User: How can a nanobody grip a site that mixes exposed strand backbone, prolines and charged side chains? The target is a head-tail joining protein, or possibly one domain of it.

Target sequence: MTTEERLLEELTIDDFRNRLTILYPKAAIDSRGNEIISYREGPIVWAYVEVHATGMSTSNSESHITRKILLVFRYRTDLSPETHFRVNGEIYVPISPPTDACGRHKYTYVECVEEVKNL

Starting nanobody: DVQLVESGGGLVQAGGSLRVSCAASGRGFSSRNLGWFRQAPGKEREFVAAINSSGGNTYYADSVKGRFTISRDSAKNTVYLQMNSLKPEDTAVYYCAAQYVYLRILHSDTDIYYYWGQGTQVTVSS

Structure prediction before any mutation:
Amino acid sequence: MTTEERLLEELTIDDFRNRLTILYPKAAIDSRGNEIISYREGPIVWAYVEVHATGMSTSNSESHITRKILLVFRYRTDLSPETHFRVNGEIYVPISPPTDACGRHKYTYVECVEEVKNL
Amino acid sequence: DVQLVESGGGLVQAGGSLRVSCAASGRGFSSRNLGWFRQAPGKEREFVAAINSSGGNTYYADSVKGRFTISRDSAKNTVYLQMNSLKPEDTAVYYCAAQYVYLRILHSDTDIYYYWGQGTQVTVSS
Repeated sequence: MTTEERLLEELTIDDFRNRLTILYPKAAIDSRGNEIISYREGPIVWAYVEVHATGMSTSNSESHITRKILLVFRYRTDLSPETHFRVNGEIYVPISPPTDACGRHKYTYVECVEEVKNL
Repeated sequence: DVQLVESGGGLVQAGGSLRVSCAASGRGFSSRNLGWFRQAPGKEREFVAAINSSGGNTYYADSVKGRFTISRDSAKNTVYLQMNSLKPEDTAVYYCAAQYVYLRILHSDTDIYYYWGQGTQVTVSS
């Protein structure tokens, strides 16, 4: 059974217990005139969250454990590659495209990794 | 929408040097972190090195630290891996990979990388 098939067959309304904020990217300028990415808060939706793995990453010579999750919510067409998601106070970044599960227009799912806050 | 093509592989004697290149095309390449991975026959693909979008931050696997240098030339949309002091165990297909979108920190996990090249063979003879 594929992940998409499992999501369609096994999820019920009770599984969508997390509030997920969609964060749309927008261009911004820092104090030095460089383009940077900031976010406009979009709608809040109910989501199913599944922890898939923890991994290792590095910043400034420090190793960090980062969480990889699967997010599932009702089908949407307004997502882009740069769309981010806030769940339980943490920001998650897509590692693969948001996908319509089996093309059924019922659930969108997206694999994400936790963004490590600026250290 | 991102395409990666590796080149520069070949046969080299142990102790020698070789530089492999990854030419990238497509929208938004300059804003992505890139990595080099390698796969020897019968083994899992393993992390070699990663570089951030500006080139200012790099991360290396312990097995190559001090011998390999990753760099990038954003004007040419190209990432390089300079391999010095090569050993027979460095023999592998070397893959260039890019993340789906920008991530602030560098990752060594293969499933964080979405775009992959076809690979270039590096063979180190004893």

Expert: Backbone needs hydrogen-bond partners, prolines offer nonpolar surface, and charges need counter-charges or water. Every structure and binding effect here is computed, not measured. Numbering is sequential, without an antibody scheme. The binder works mainly through CDR3, which holds every swap except those at CDR2 position 59.

User: The first candidate is L106->F + S108->L. L106 pairs backbones with target T58, and S108 grazes target M56. Is predicted binding tighter, looser or the same?

Expert: About the same, so the start remains the working design. F106 keeps the backbone bond and packs against T58, while L108 pairs backbones with M56, without a clear payoff.

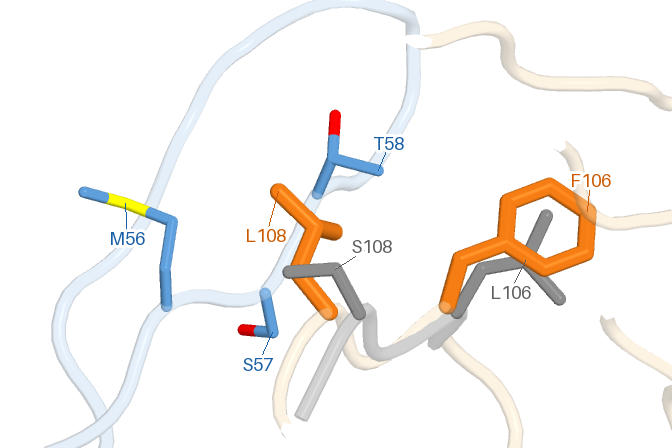
L106->F + S108->L beside target M56, S57 and T58, with old side chains gray, new ones orange and target residues blue. Here and below, any dashes link polar atoms that lie close in one sampled model; a bond that most other predictions lack is treated as absent in the text.

User: Take R104->D + D111->N + I112->D. R104 and D111 form salt bridges with target E115 and K68 respectively; I112 contacts target K68, I95 and V113. Is the prediction better, worse or a tie?

Expert: Far worse, with no reliable pose. Losing both bridges and putting charge on a nonpolar patch could each contribute.

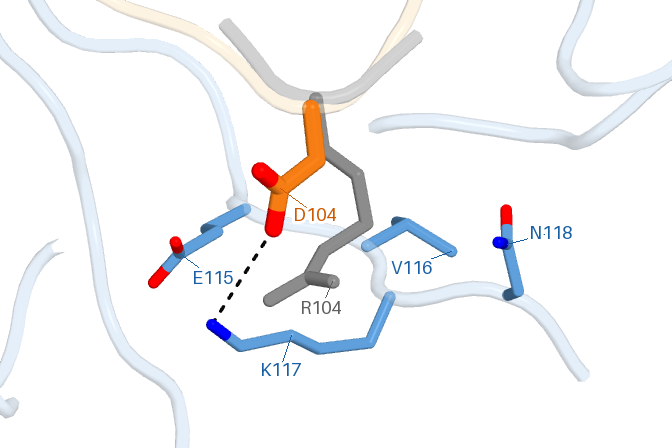
R104->D near target E115 and V116.

User: D111->I + Y114->K replaces the bridge to target K68 and a ring lying on target S96 and P97. Predicted gain, loss or no change?

Expert: A large loss, and no dependable placement. Lysine may cover proline poorly, but the swaps' effects cannot be separated.

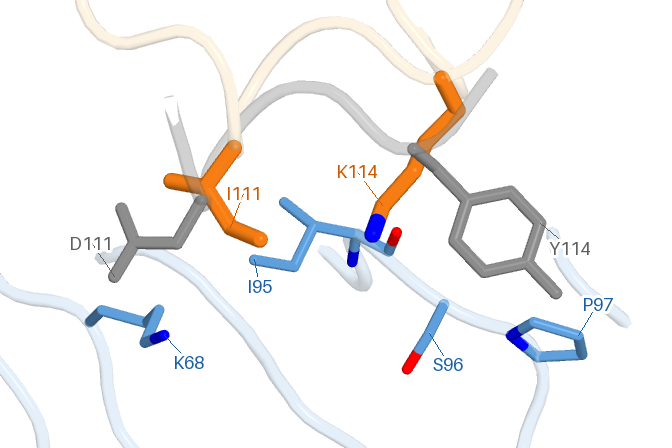
D111->I + Y114->K with target K68, I95, S96 and P97.

User: I105 rests on target S57, S59 and V116. Would you estimate that I105->Q strengthens, weakens or preserves binding?

Expert: Strengthens, by this estimate, and Q105 enters the working design. It still touches S57 and V116. An amide may suit these partly polar surroundings, though no new contact explains the gain.

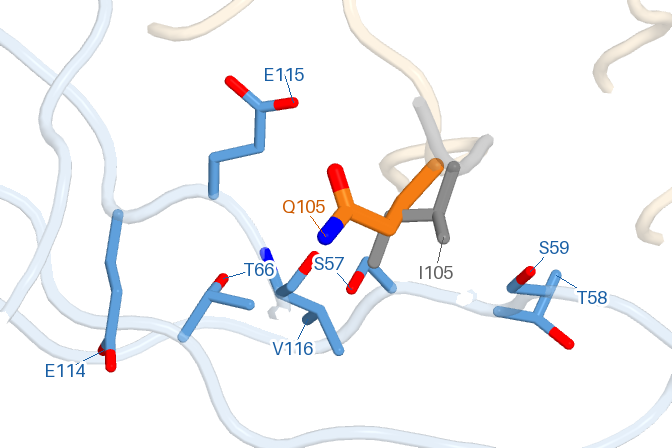
I105->Q among target S57, S59 and V116.

User: What is the predicted verdict on Q105->L + D111->I? Q105 meets target S57 and V116, and D111 bridges to target K68.

Expert: Much looser, without a settled pose. Position 105 turns nonpolar again, and K68 loses a partner. D111->I also appeared in an earlier loss, but never alone.

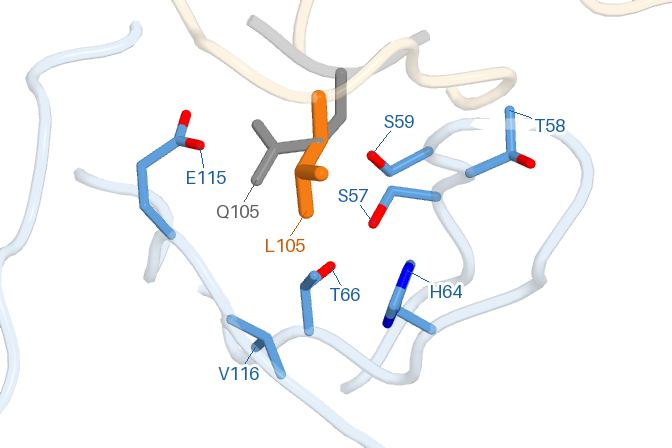
Q105->L near target S57, S59 and V116.

User: V101 sits against target P81. How would you tag the prediction for V101->F?

Expert: Far worse. The ring contacts target E82, H84 and V93 instead, and binder R104 loses touch with target L119. The extra bulk probably displaces the loop.

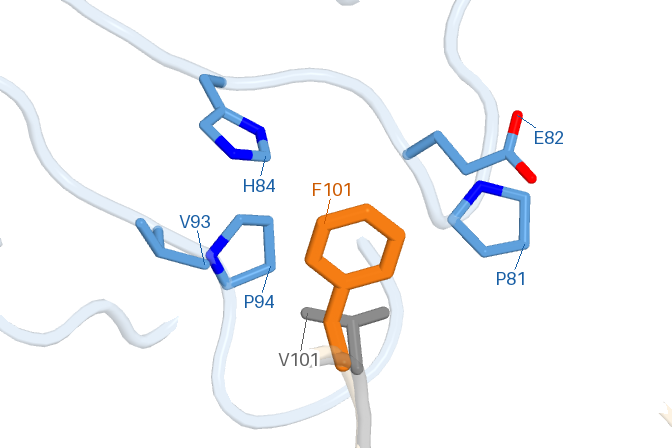
V101->F beside target P81, E82, H84 and V93.

User: Next is Y59->T + L106->F + S108->T. Y59 leans on target T58; in the working design, L106 and S108 pair backbones with target T58 and M56. Computed gain or loss?

Expert: A loss. T59 has no stable contact and T108 only brushes M56, although F106 keeps its bond and Q105 gains one to target E114's backbone. Since F106 was tolerated earlier, the threonines are likelier causes.

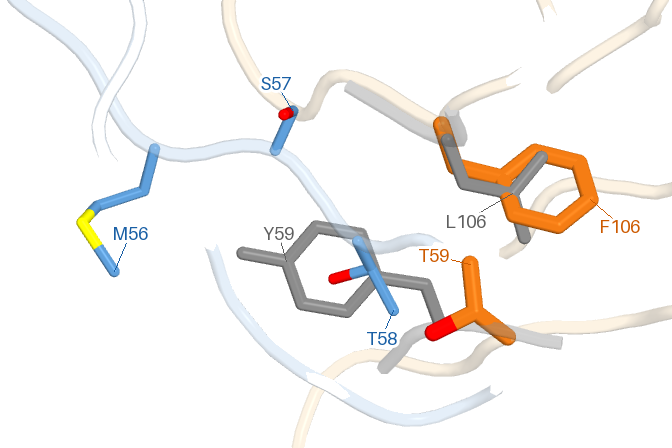
Y59->T and L106->F along target M56, S57 and T58.

User: What does Y59->G + L106->I + Y114->R do to estimated binding? Y59 and L106 meet target T58, and Y114 covers target S96 and P97.

Expert: Weakens it greatly. I106 keeps the backbone bond and packs against T58, but G59 hardly reaches T58 and R114 retains only P97. Losing the aromatic surfaces may be the cost.

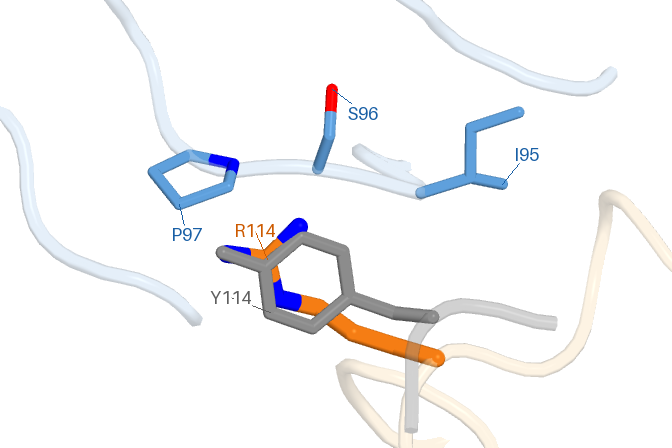
Y114->R beside target I95, S96 and P97.

User: Consider Y100->F + I112->L. Y100 nestles among target P81 and P94 through P97, and I112 touches target K68, I95 and V113. Tighter or looser, as modelled?

Expert: Looser. Both replacements touch the same residues, so the contacts give no explanation. The missing hydroxyl or altered branching could matter.

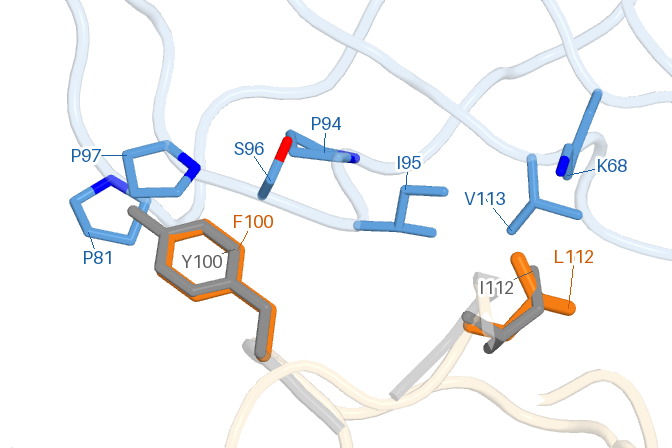
Y100->F + I112->L with target K68, P81, P94 through P97, and V113.

User: And Y100->V alone, in that proline-rich patch: a better, worse or tied prediction?

Expert: Far worse, with no credible pose. Aromatic rings stack well on prolines, and valine is probably too short to span the patch.

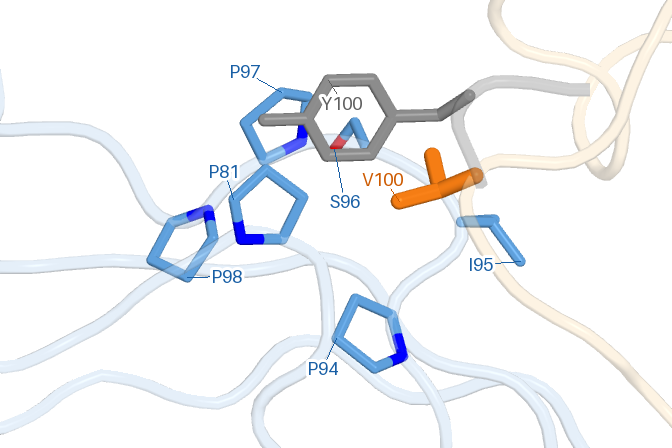
Y100->V facing target P81 and P94 through P98.

User: L106 bonds to target T58 through its backbone. Any predicted change from L106->S?

Expert: A large loss. The bond survives, and binder L103 and Q105 even add contacts with target E115 and V116 respectively. The contacts don't explain it; perhaps a bulky nonpolar side chain supports the loop's shape.

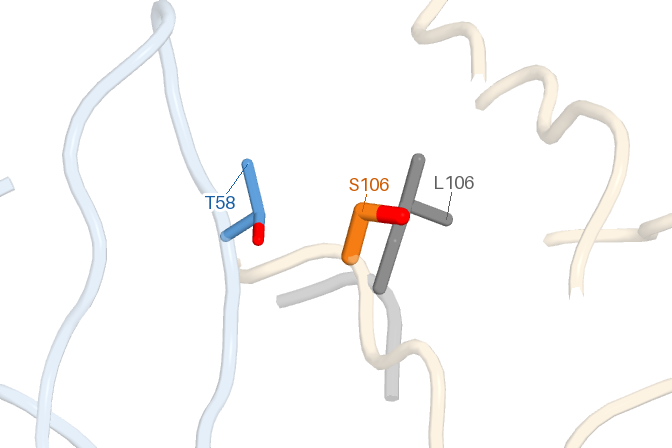
L106->S next to target T58.

User: Y59->D + S108->D + D111->Y changes residues that meet target T58, M56 and K68, respectively. What is your binding estimate?

Expert: Much weakened. Y111 lies against target K68 and I95, but the new aspartates only skim T58 and M56. Acids may suit that uncharged strand poorly, though no swap is isolated.

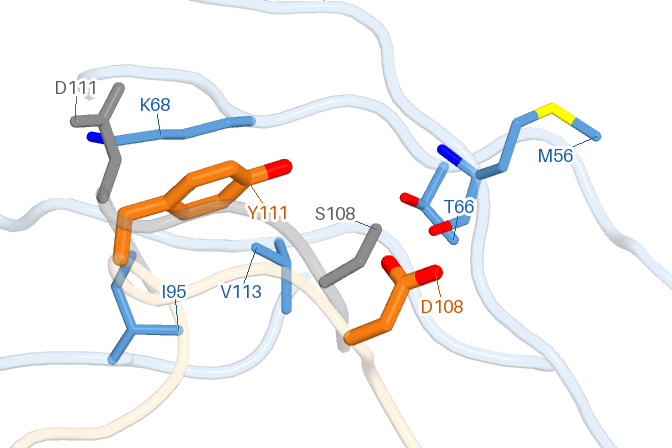
D111->Y and S108->D near target M56, K68 and I95.

User: Give a predicted verdict on L106->R + D111->T, at the backbone bond to target T58 and the bridge to target K68.

Expert: Much looser, with no trustworthy pose. Charge replacing leucine and the missing bridge are both plausible causes.

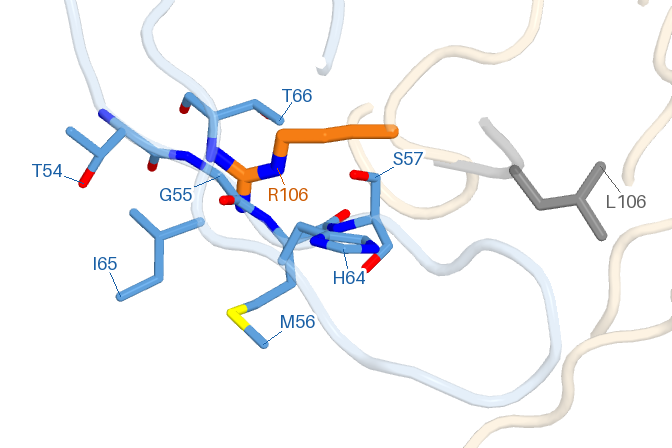
L106->R laid onto the working design's pose, near target M56, S57 and T66.

User: Tag the prediction for Y100->K + R104->N + L106->Y. The old residues meet the target's proline patch, E115 and L119, and T58, respectively.

Expert: Far worse; no convincing pose emerges. Losing the ring at 100 might suffice, given the valine result, and the E115 bridge goes too.

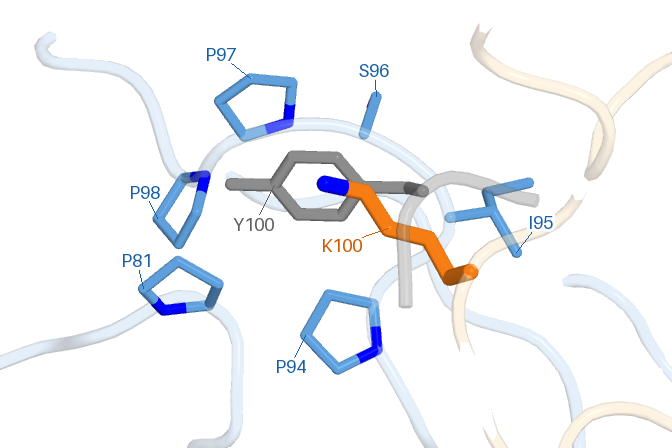
Y100->K laid onto the working design's pose, near target P81 and P94 through P98.

User: Y59 touches target T58, and I112 touches target K68, I95 and V113. Predicted gain or loss from Y59->W + I112->V?

Expert: A gain, and both join the working design. W59 spreads across target M56, S57 and T58, while V112 only grazes K68 and I95. The broader ring plausibly helps, but neither swap is tested alone.

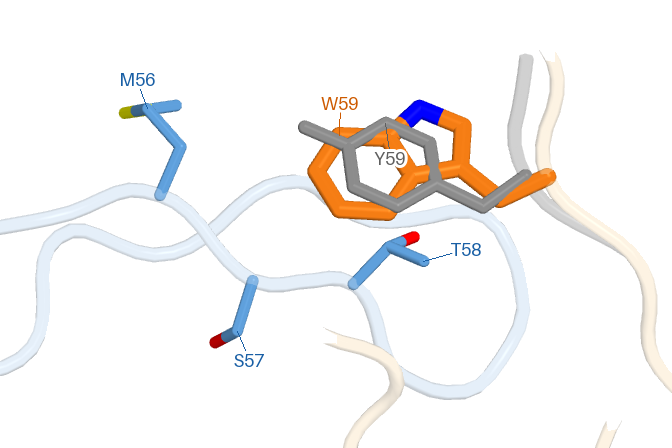
Y59->W along target M56, S57 and T58.

User: Does Q99->P + T110->P + D111->W strengthen, weaken or preserve binding? Q99 and T110 have no lasting target contact; D111 bridges to target K68.

Expert: Strengthens, by this estimate, and all three are kept. W111 packs against target A53, K68, I95 and V113. Binder D109 gains contact with target G55 and a bond to M56's backbone, while binder H107 leaves V113. Nonpolar packing may outweigh the lost bridge, and the prolines, still off the target, may stiffen the loop. The credit cannot be divided.

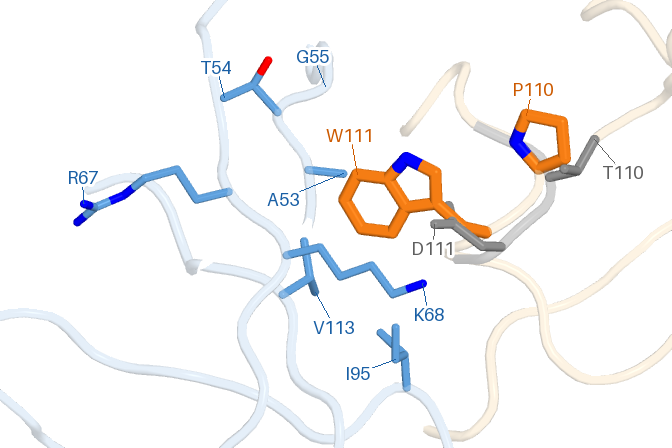
D111->W and T110->P near target A53, K68, I95 and V113.

User: Which design is best overall, and what does this target want?

Expert: That last candidate, predicted to bind far better than the start, with a confidently modelled interface. It carries Y59->W + Q99->P + I105->Q + T110->P + D111->W + I112->V.

Final sequence: DVQLVESGGGLVQAGGSLRVSCAASGRGFSSRNLGWFRQAPGKEREFVAAINSSGGNTWYADSVKGRFTISRDSAKNTVYLQMNSLKPEDTAVYYCAAPYVYLRQLHSDPWVYYYWGQGTQVTVSS

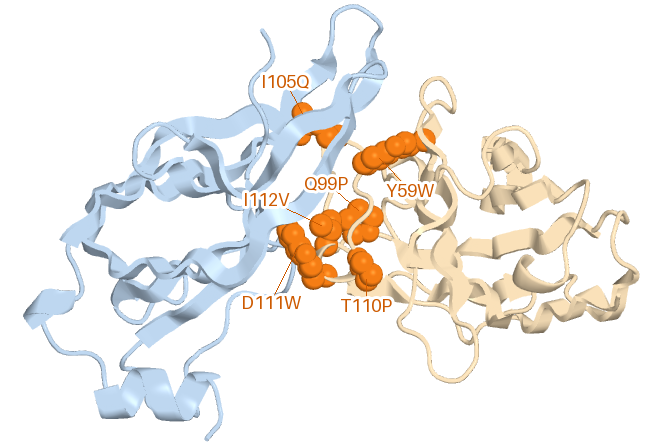
The final complex, target pale blue and binder pale orange, with side chains changed from the start as orange spheres.

The predictions favor aromatic cover for the target's prolines, from binder Y100 and Y114, with a compact V101 alongside. Along target M56 to T58, they favor backbone bonds from binder 106, 108 and 109, leucine or possibly phenylalanine at 106, polar glutamine at 105, and a broad ring at 59. Binder R104 supplies the counter-charge for target E115. At 111, aspartate pairs with target K68, but tryptophan is favored in the company of P99, P110 and V112.

The clearest things to avoid, each a predicted loss on its own, are valine at 100, phenylalanine at 101 and serine at 106. Small residues at 59, basic ones at 114 and removing R104 also look unfavorable, though that evidence comes only from combined swaps.